Antibody side chains against a UrcA family protein

The helical surface of this UrcA family protein from an Alphaproteobacteria bacterium mixes charged side chains with hydrophobic ones. An antibody Fv has to cover the nonpolar parts without leaving nearby charges short of water or partners. All structures and outcomes here are computed, and none has been tested at the bench.

Target: MSRQLTLQATLILFLSAGPSAACDPEEMINELRAQCRDAITSAVTLIEPLKPALAAPDRNTVESKIKEATELCNSDKYSDGYTVTAKLARFIGHLEARSGIAPQL

Starting Fv: VH: QVQLVQSGGGVVQPRRSLRLSCAASGFTLRDYSMHWVRQAPGKGLEWVAVISASGRYIYYADSVKGRFTVSRDNSKNTLYLQMNSLRAEDTSVYYCARLQFFDPSGGSFYLYLDTWGQGTLVTVSS VL: QPVLTQPPSASGSPGQRVTISCSGSSSNIGSAGVNWYQQLPGTAPKLLIYSNDERPSGVPDRFSGSKSGTSASLAISGLQSEDEAVYYCAARDASRFSVWVFGGGTKLTVL

Predicted structure:
């Protein structure tokens, strides 16, 4: 899954560039990194309301996954970073349900 | 060294336009969400707008929505605020600021504005 | 009007400890990290405290922050004349995506 997501994200960027713009590998990589970092920012945004009530195991899991995703986004493993972030978002949804906090949409 | 250097302010008449610039150095602008915050003379701070790192998520305060546009030029590492249909109540010092969440200690992943530009005064007067 | 409530002024003598309060709601301070900014006259705000109680590099440890429920506090010990400034609390608004809310600022006078 992770390697295929990285390849598909790369291909999506090529398709969005349009015919008059040459596919520049450095610009494609920079765009993938920026989108990867946007996903992390969104996850941190979603977890903020939950943090005061998190038990230590759940807080440690969230912090570990944010750190892991950040390292992946910074080391050209964007598909893996997206995968970690998507799994983290699913975990955040579980935490919202346990805490009685309405999901942020 | 991380730095935000602003330019483009001045005195303008109501209903005119002005574009503010915020040049980043010491970091790549497109790696961060960037915010605009303003401060009317003698008043407190008011959030204005945000653009995400990818530029795909852009949000505005209700007081400026439809009149202000955030953009950036990645080749110049520069953030912009286009202000149209200016009103007297838009008179403020405008700051750009960088969003951060990283905490090297690992104990806190809250969002905060870590670096601010020096501010640019916009005066709207007739 | 500011969303977060701060006293408009505070004062103390050199060497004393001063606290500045910040009161909000469950949708901001109760749901987000609290930041504190120092604004010296004629300058941009400078980050003083982030994530409730963390200090950036270069901020002396005589500045400390805390949060309880929907209220936050900035404490300045060993007060010095250069601490004379306006102090703002800030938090994200969890009810609105990507919005920052600020206190009205507290003007600290060193006597």
């Amino acid at each position: 899954m992770s390697r295929q997501l990285t390849l598909q994200a790369t291909l999506i960027l090529f398709l969005s560039a349009g015919p008059s713009a040459a596919c520049d590998p450095e610009e494609m990589i920079n765009e993938l990194r920026a989108q990867c970092r946007d996903a992390i920012t969104s996850a941190v945004t979603l977890i903020e309301p939950l943090k005061p009530a998190l038990a230590a195991p759940d807080r440690n899991t969230v912090e570990s996954k944010i750190k892991e995703a950040t390292e992946l986004c910074n080391s050209d493993k964007y598909s893996d970073g997206y995968t970690v972030t998507a799994k983290l978002a699913r975990f955040i949804g579980h935490l919202e349900a346990r805490s009685g906090i309405a999901p942020q949409l | 060294q991380v730095q935000l250097v602003q330019s483009g302010g001045g005195v303008v008449q109501p209903r005119r336009s002005l574009r503010l610039s915020c040049a980043a150095s010491g970091f790549t602008l497109r790696d961060y969400s960037m915010h605009w915050v303003r401060q009317a003379p003698g008043k407190g701070l008011e959030w204005v707008a945000v653009i995400s790192a990818s530029g795909r998520y852009i949000y505005y305060a209700d007081s400026v929505k439809g009149r202000f546009t955030v953009s950036r030029d990645n080749s110049k590492n520069t953030l912009y605020l286009q202000m149209n249909s200016l009103r007297a109540e838009d008179t403020s010092v405008y700051y750009c600021a960088r969003l951060q969440f990283f905490d090297p200690s690992g104990g806190s992943f809250y969002l905060y504005l870590d670096t601010w530009g020096q501010g640019t005064l916009v005066t709207v007067s007739s | 009007q500011p969303v977060l409530t701060q006293p408009p002024s505070a004062s103390g003598s050199p060497g004393q400890r001063v606290t500045i309060s910040c009161s909000g709601s469950s949708s901001n301070i109760g749901s987000a990290g609290v930041n504190w900014y120092q604004q010296l006259p004629g300058t941009a705000p400078k980050l003083l405290i982030y994530s409730n109680d963390e200090r950036p590099s270069g901020v002396p440890d005589r500045f400390s922050g805390s949060k309880s429920g929907t209220s936050a506090s900035l404490a300045i010990s060993g007060l010095q004349s250069e601490d004379e400034a306006v102090y703002y609390c800030a938090a994200r608004d969890a009810s609105r995506f990507s919005v920052w809310v600020f206190g009205g600022g507290t003007k600290l006078t060193v006597l």

Numbering is sequential along each chain. Antibody residues are marked heavy or light, and unmarked residues belong to the target. Each variant is built on and compared with the reference, the best design so far.

The first variant is heavy R30N/S108W. Heavy R30, in CDR-H1, forms a salt bridge with E27 and lies against N30, while heavy S108, in CDR-H3, grazes K51 and E63. The modelled interface deteriorates sharply. No reliable pose emerges, so new contacts cannot be read. The lost charge pair or crowding by tryptophan could be responsible.

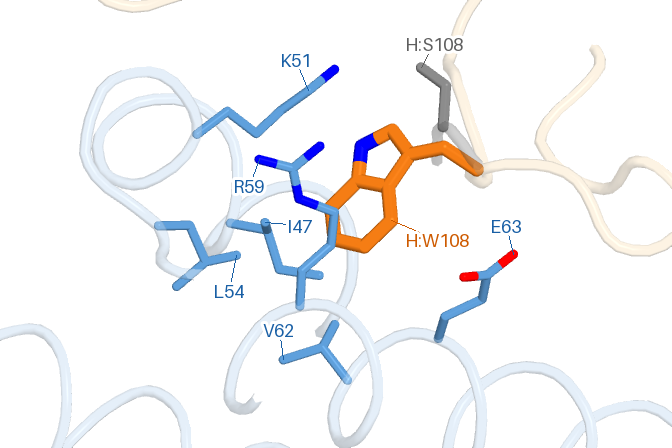
Heavy S108W near K51 and E63, with the old side chain gray, the new one orange and target residues blue, as in all close-ups. Dashes in these pictures mark polar contacts in a single prediction; the text counts only contacts that most of the models share.

In heavy F101Q/light S31I, the CDR-H3 phenylalanine being replaced rests on I40, V44 and I66, and the CDR-L1 serine on P49. This is a far poorer predicted binder, with no dependable placement. A polar amide plausibly suits that hydrophobic patch badly, though the bulkier light I31 may contribute.

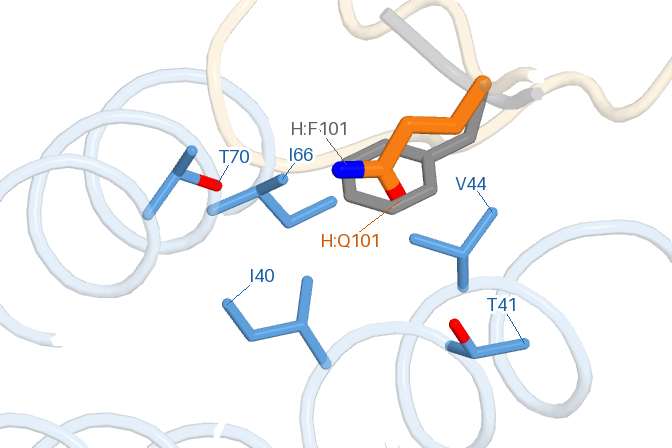
Heavy F101Q near I40, V44 and I66, with the variant overlaid on the reference pose.

Light S31A/R92F changes the same serine on P49 and the CDR-L3 arginine that pairs with E48. The modelled interaction gets much weaker, and the pose is uncertain. Phenylalanine cannot balance a carboxylate, which makes the lost salt bridge a reasonable suspect.

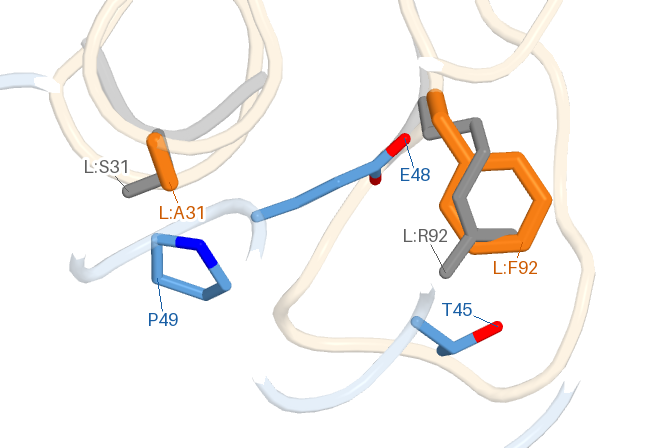
Light S31A/R92F near T45, E48 and P49, with the variant overlaid on the reference pose.

Heavy A53K/light R92N alters that arginine along with a CDR-H2 alanine that sits against A34 and hydrogen bonds to D38 through its backbone. The pair is computed to be strongly unfavorable, again without a trustworthy pose. Both replacements of light R92 remove its charge, but neither is tested alone, and lysine may simply be too long for the space beside A34.

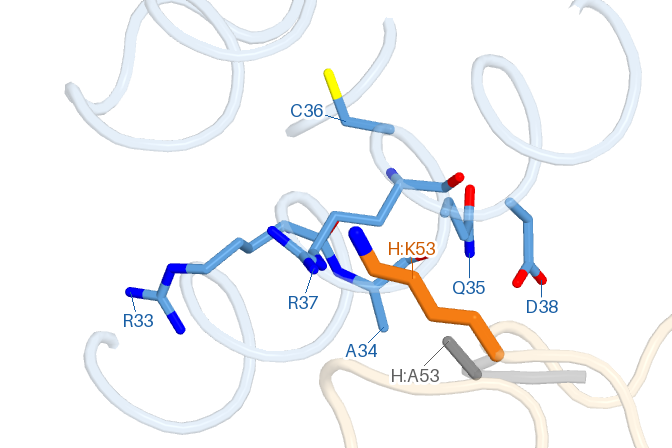
Heavy A53K near A34, R37 and D38, with the variant overlaid on the reference pose.

Next is heavy S54N/G106S. Heavy S54, in CDR-H2, touches A34 and Q35 and hydrogen bonds to D38 through both backbone and hydroxyl; heavy G106, in CDR-H3, only brushes E63. The modelled interface deteriorates. The Fv takes a different pose, in which heavy N54 hydrogen bonds to D24 and heavy S106 has no consistent partner. Asparagine may fit the D38 bonding geometry poorly, or losing glycine may constrain CDR-H3.

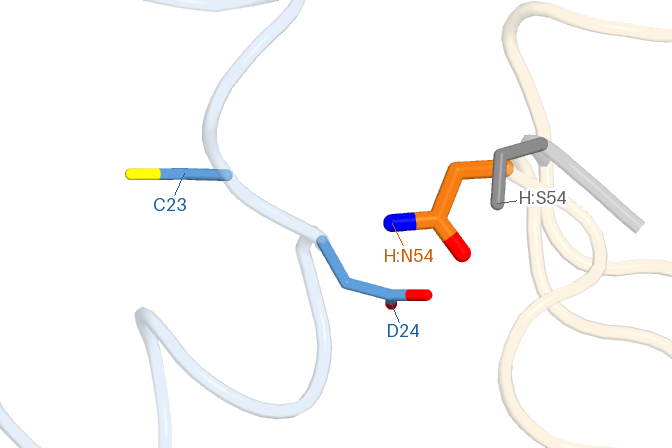
Heavy S54N near C23 and D24, with the reference overlaid on the variant's pose.

Heavy F101I, on its own, replaces the ring that covers I40, V44 and I66. The modelled interface improves, and this variant becomes the reference. Isoleucine settles against T41, heavy F109 gains V44, and the light G33 backbone bonds to E48. Meanwhile heavy Y110 leaves K51, and heavy L111 loses its backbone bond to E48. A smaller side chain that stays hydrophobic, unlike glutamine, seems to let the loops reseat.

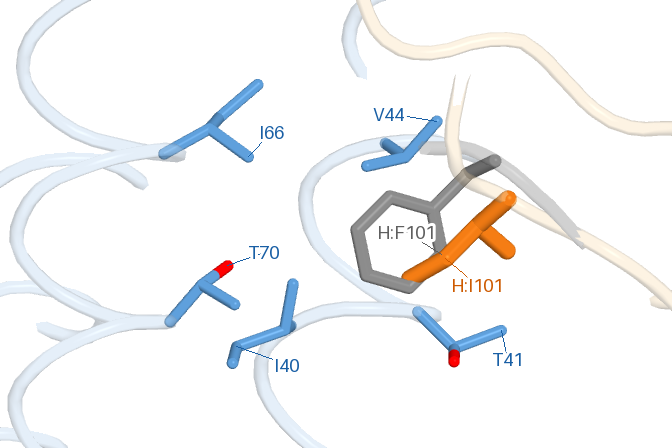
Heavy F101I near I40, T41, V44 and I66.

Heavy S33Q/G107D changes two residues with only glancing contacts, the CDR-H1 serine at T41 and the CDR-H3 glycine at E63. The result is a better predicted binder, and both changes enter the reference. Heavy Q33 still just reaches T41, heavy D107 skims E63 and K67, and heavy I101 now meets I40. Attraction between aspartate and K67 may help, but these faint contacts do not settle which change matters.

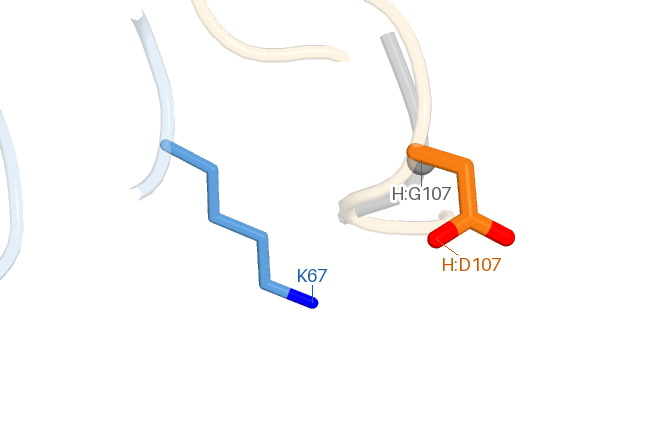
Heavy G107D beside K67.

Heavy L111V/light S31G shortens the CDR-H3 leucine lying on V44 and T45 and strips the serine side chain from P49. The modelled interaction is about as strong as before, so the reference stands. Valine touches V44 and E48, and glycine hardly reaches P49. Heavy I101 trades I40 for V44, heavy F102 gains I66, heavy S108 bonds to K51, and heavy F109 leaves K67. The gains and losses appear to cancel.

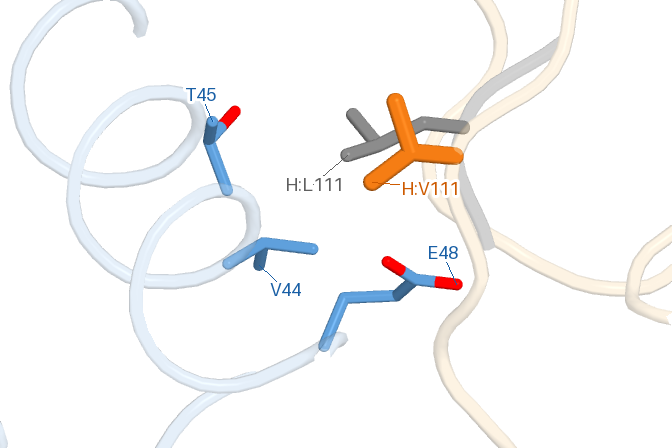
Heavy L111V near V44, T45 and E48.

Heavy L111D/light G33K puts charges in place of that leucine on V44 and T45 and of the CDR-L1 glycine whose backbone bonds to E48. The modelled interface deteriorates severely, leaving no credible pose. Aspartate would face a nonpolar surface close to the like charge of E48, a cost valine avoids. Lysine may also lack room where glycine fits.

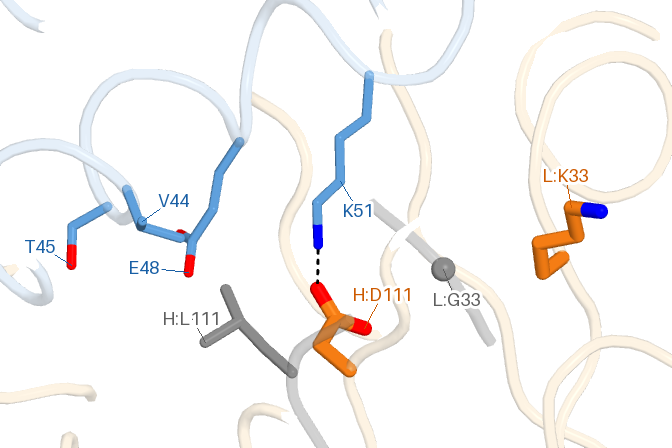
Heavy L111D/light G33K near V44, T45, E48 and K51.

In heavy Y57Q/light A32Y, the original CDR-H2 tyrosine grazes D38 and the CDR-L1 alanine rests against E48. The pair is computed to be roughly neutral and is not kept. Heavy Q57 brushes S42, while light Y32 covers E48 and P49 and hydrogen bonds to Q104. The light R92 salt bridge disappears, so it is dispensable in this setting, perhaps because the tyrosine contacts compensate.

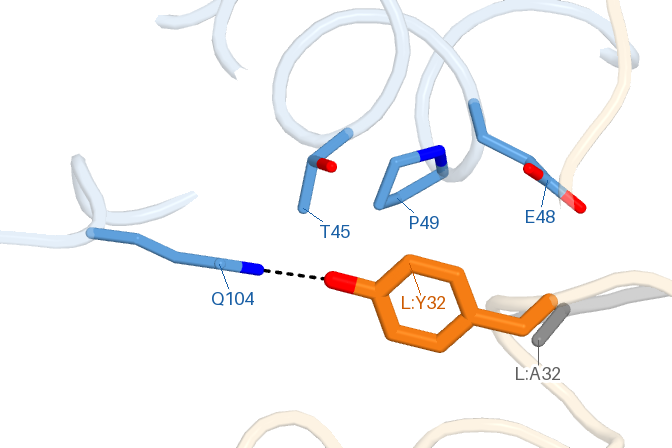
Light A32Y near E48, P49 and Q104.

Light S31G alone removes the serine side chain that lies on P49. Predicted binding is essentially unchanged, as is the reference. Glycine only skirts E48 and P49, and heavy I101 loses I40. The serine contact apparently contributes little, which suggests that heavy L111V is also near neutral in the earlier pairing.

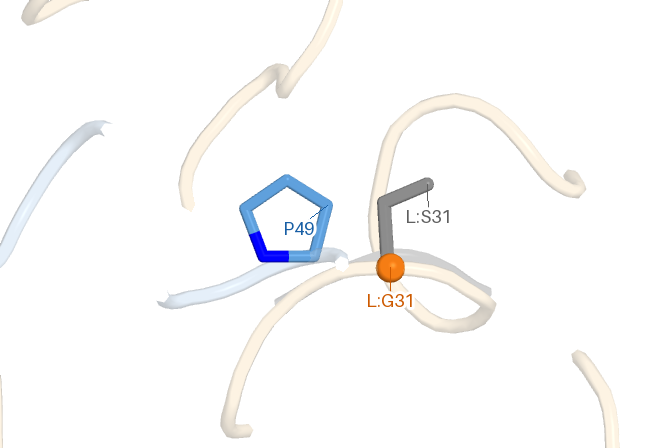
Light S31G beside P49.

Heavy R30L/Y57Q replaces the arginine, which by now pairs with both E27 and E31 and touches N30, and the tyrosine at the edge of D38. The modelled interaction gets stronger, and this becomes the reference. Leucine lies against N30, R33 and A34, glutamine again brushes S42, and heavy I101 loses I40. Exposed salt bridges can be worth little in water, and leucine may gain more by covering the helix, which the short, polar asparagine tried earlier would do poorly. Heavy R30L is the likelier contributor, but neither change is tested alone.

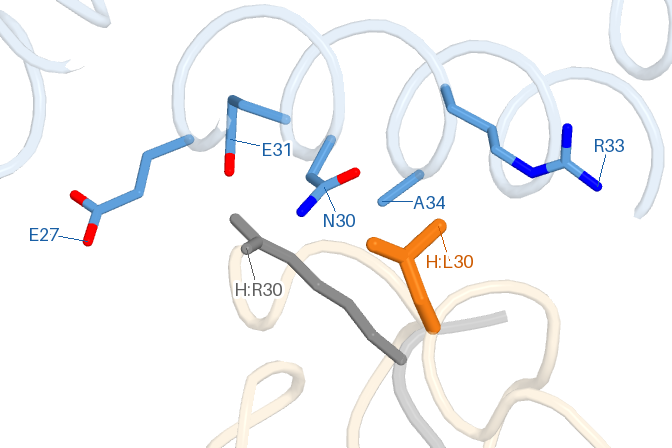
Heavy R30L near E27, N30, E31, R33 and A34.

Heavy R56H changes a CDR-H2 arginine that forms a salt bridge with E31 and leans on Q35. The modelled interface holds level, and the arginine stays. Histidine hydrogen bonds to E31, heavy I101 regains I40, and light A32 loses E48. A polar partner for E31 may be enough, even without a full charge.

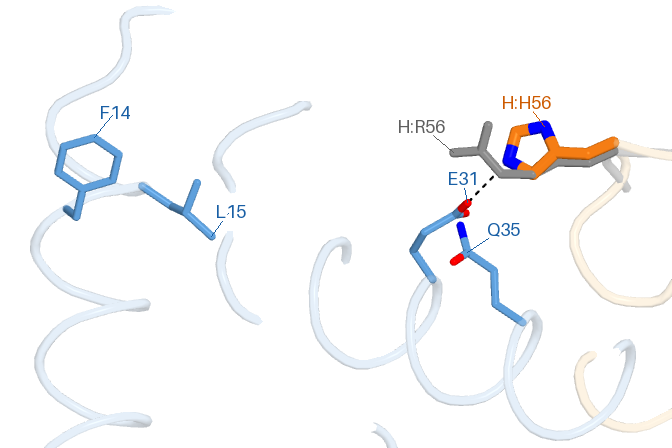
Heavy R56H near L15, E31 and Q35.

Heavy R56K/F109I changes that same partner of E31 and Q35, together with the CDR-H3 phenylalanine that covers V44 and I66 and bonds to K51 through its backbone. This is neither a better nor a poorer predicted binder, and it is not carried forward. Lysine keeps the E31 salt bridge. Isoleucine retains the ring's contacts and adds I47 and E63, including a backbone bond to E63. Heavy I101 gains V44, and light A32 loses E48. Both changes preserve the charge or hydrophobicity of their position, which may be why little is gained or lost.

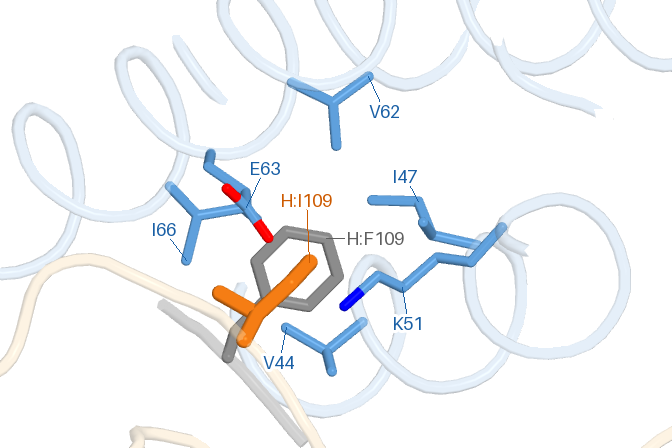
Heavy F109I near V44, I47, K51, E63 and I66.

The best design overall carries heavy R30L/S33Q/Y57Q/F101I/G107D. It is a far better predicted binder than the start, with a confidently modelled interface in which heavy D107 forms a salt bridge with K67.

Final Fv: VH: QVQLVQSGGGVVQPRRSLRLSCAASGFTLLDYQMHWVRQAPGKGLEWVAVISASGRQIYYADSVKGRFTVSRDNSKNTLYLQMNSLRAEDTSVYYCARLQIFDPSGDSFYLYLDTWGQGTLVTVSS VL: QPVLTQPPSASGSPGQRVTISCSGSSSNIGSAGVNWYQQLPGTAPKLLIYSNDERPSGVPDRFSGSKSGTSASLAISGLQSEDEAVYYCAARDASRFSVWVFGGGTKLTVL

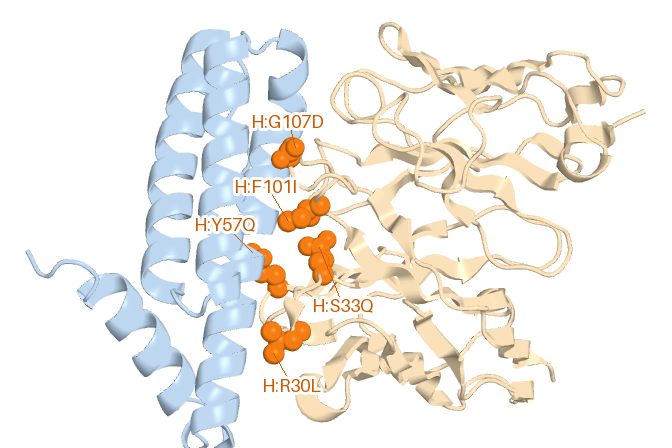
The final complex, with the target pale blue, the Fv pale orange and side chains that differ from the start as orange spheres.

Against this target, the predictions favor hydrophobic CDR-H3 side chains over the surface formed by T41, V44, T45, I66 and T70. Heavy 101 does best as isoleucine, and heavy F102 covers T70. Heavy 109 appears to accept phenylalanine or isoleucine, and heavy 111 leucine or valine. Along the stretch from N30 to D38, the favored design places leucine at heavy 30 and keeps the small heavy S52, A53 and S54 hydrogen bonded to D38.

Around these contacts, the predictions favor complementary partners for the target's charges: heavy D31 at R33, heavy D107 at K67, light R92 at E48, and arginine, lysine or histidine at heavy 56 for E31. They argue against polar or charged side chains at heavy 101 and 111, larger ones at heavy 53, 54 and 108 or light 33, and uncharged replacements for light R92, although each of these warnings rests on paired changes. Extra contacts do not by themselves make a better predicted binder.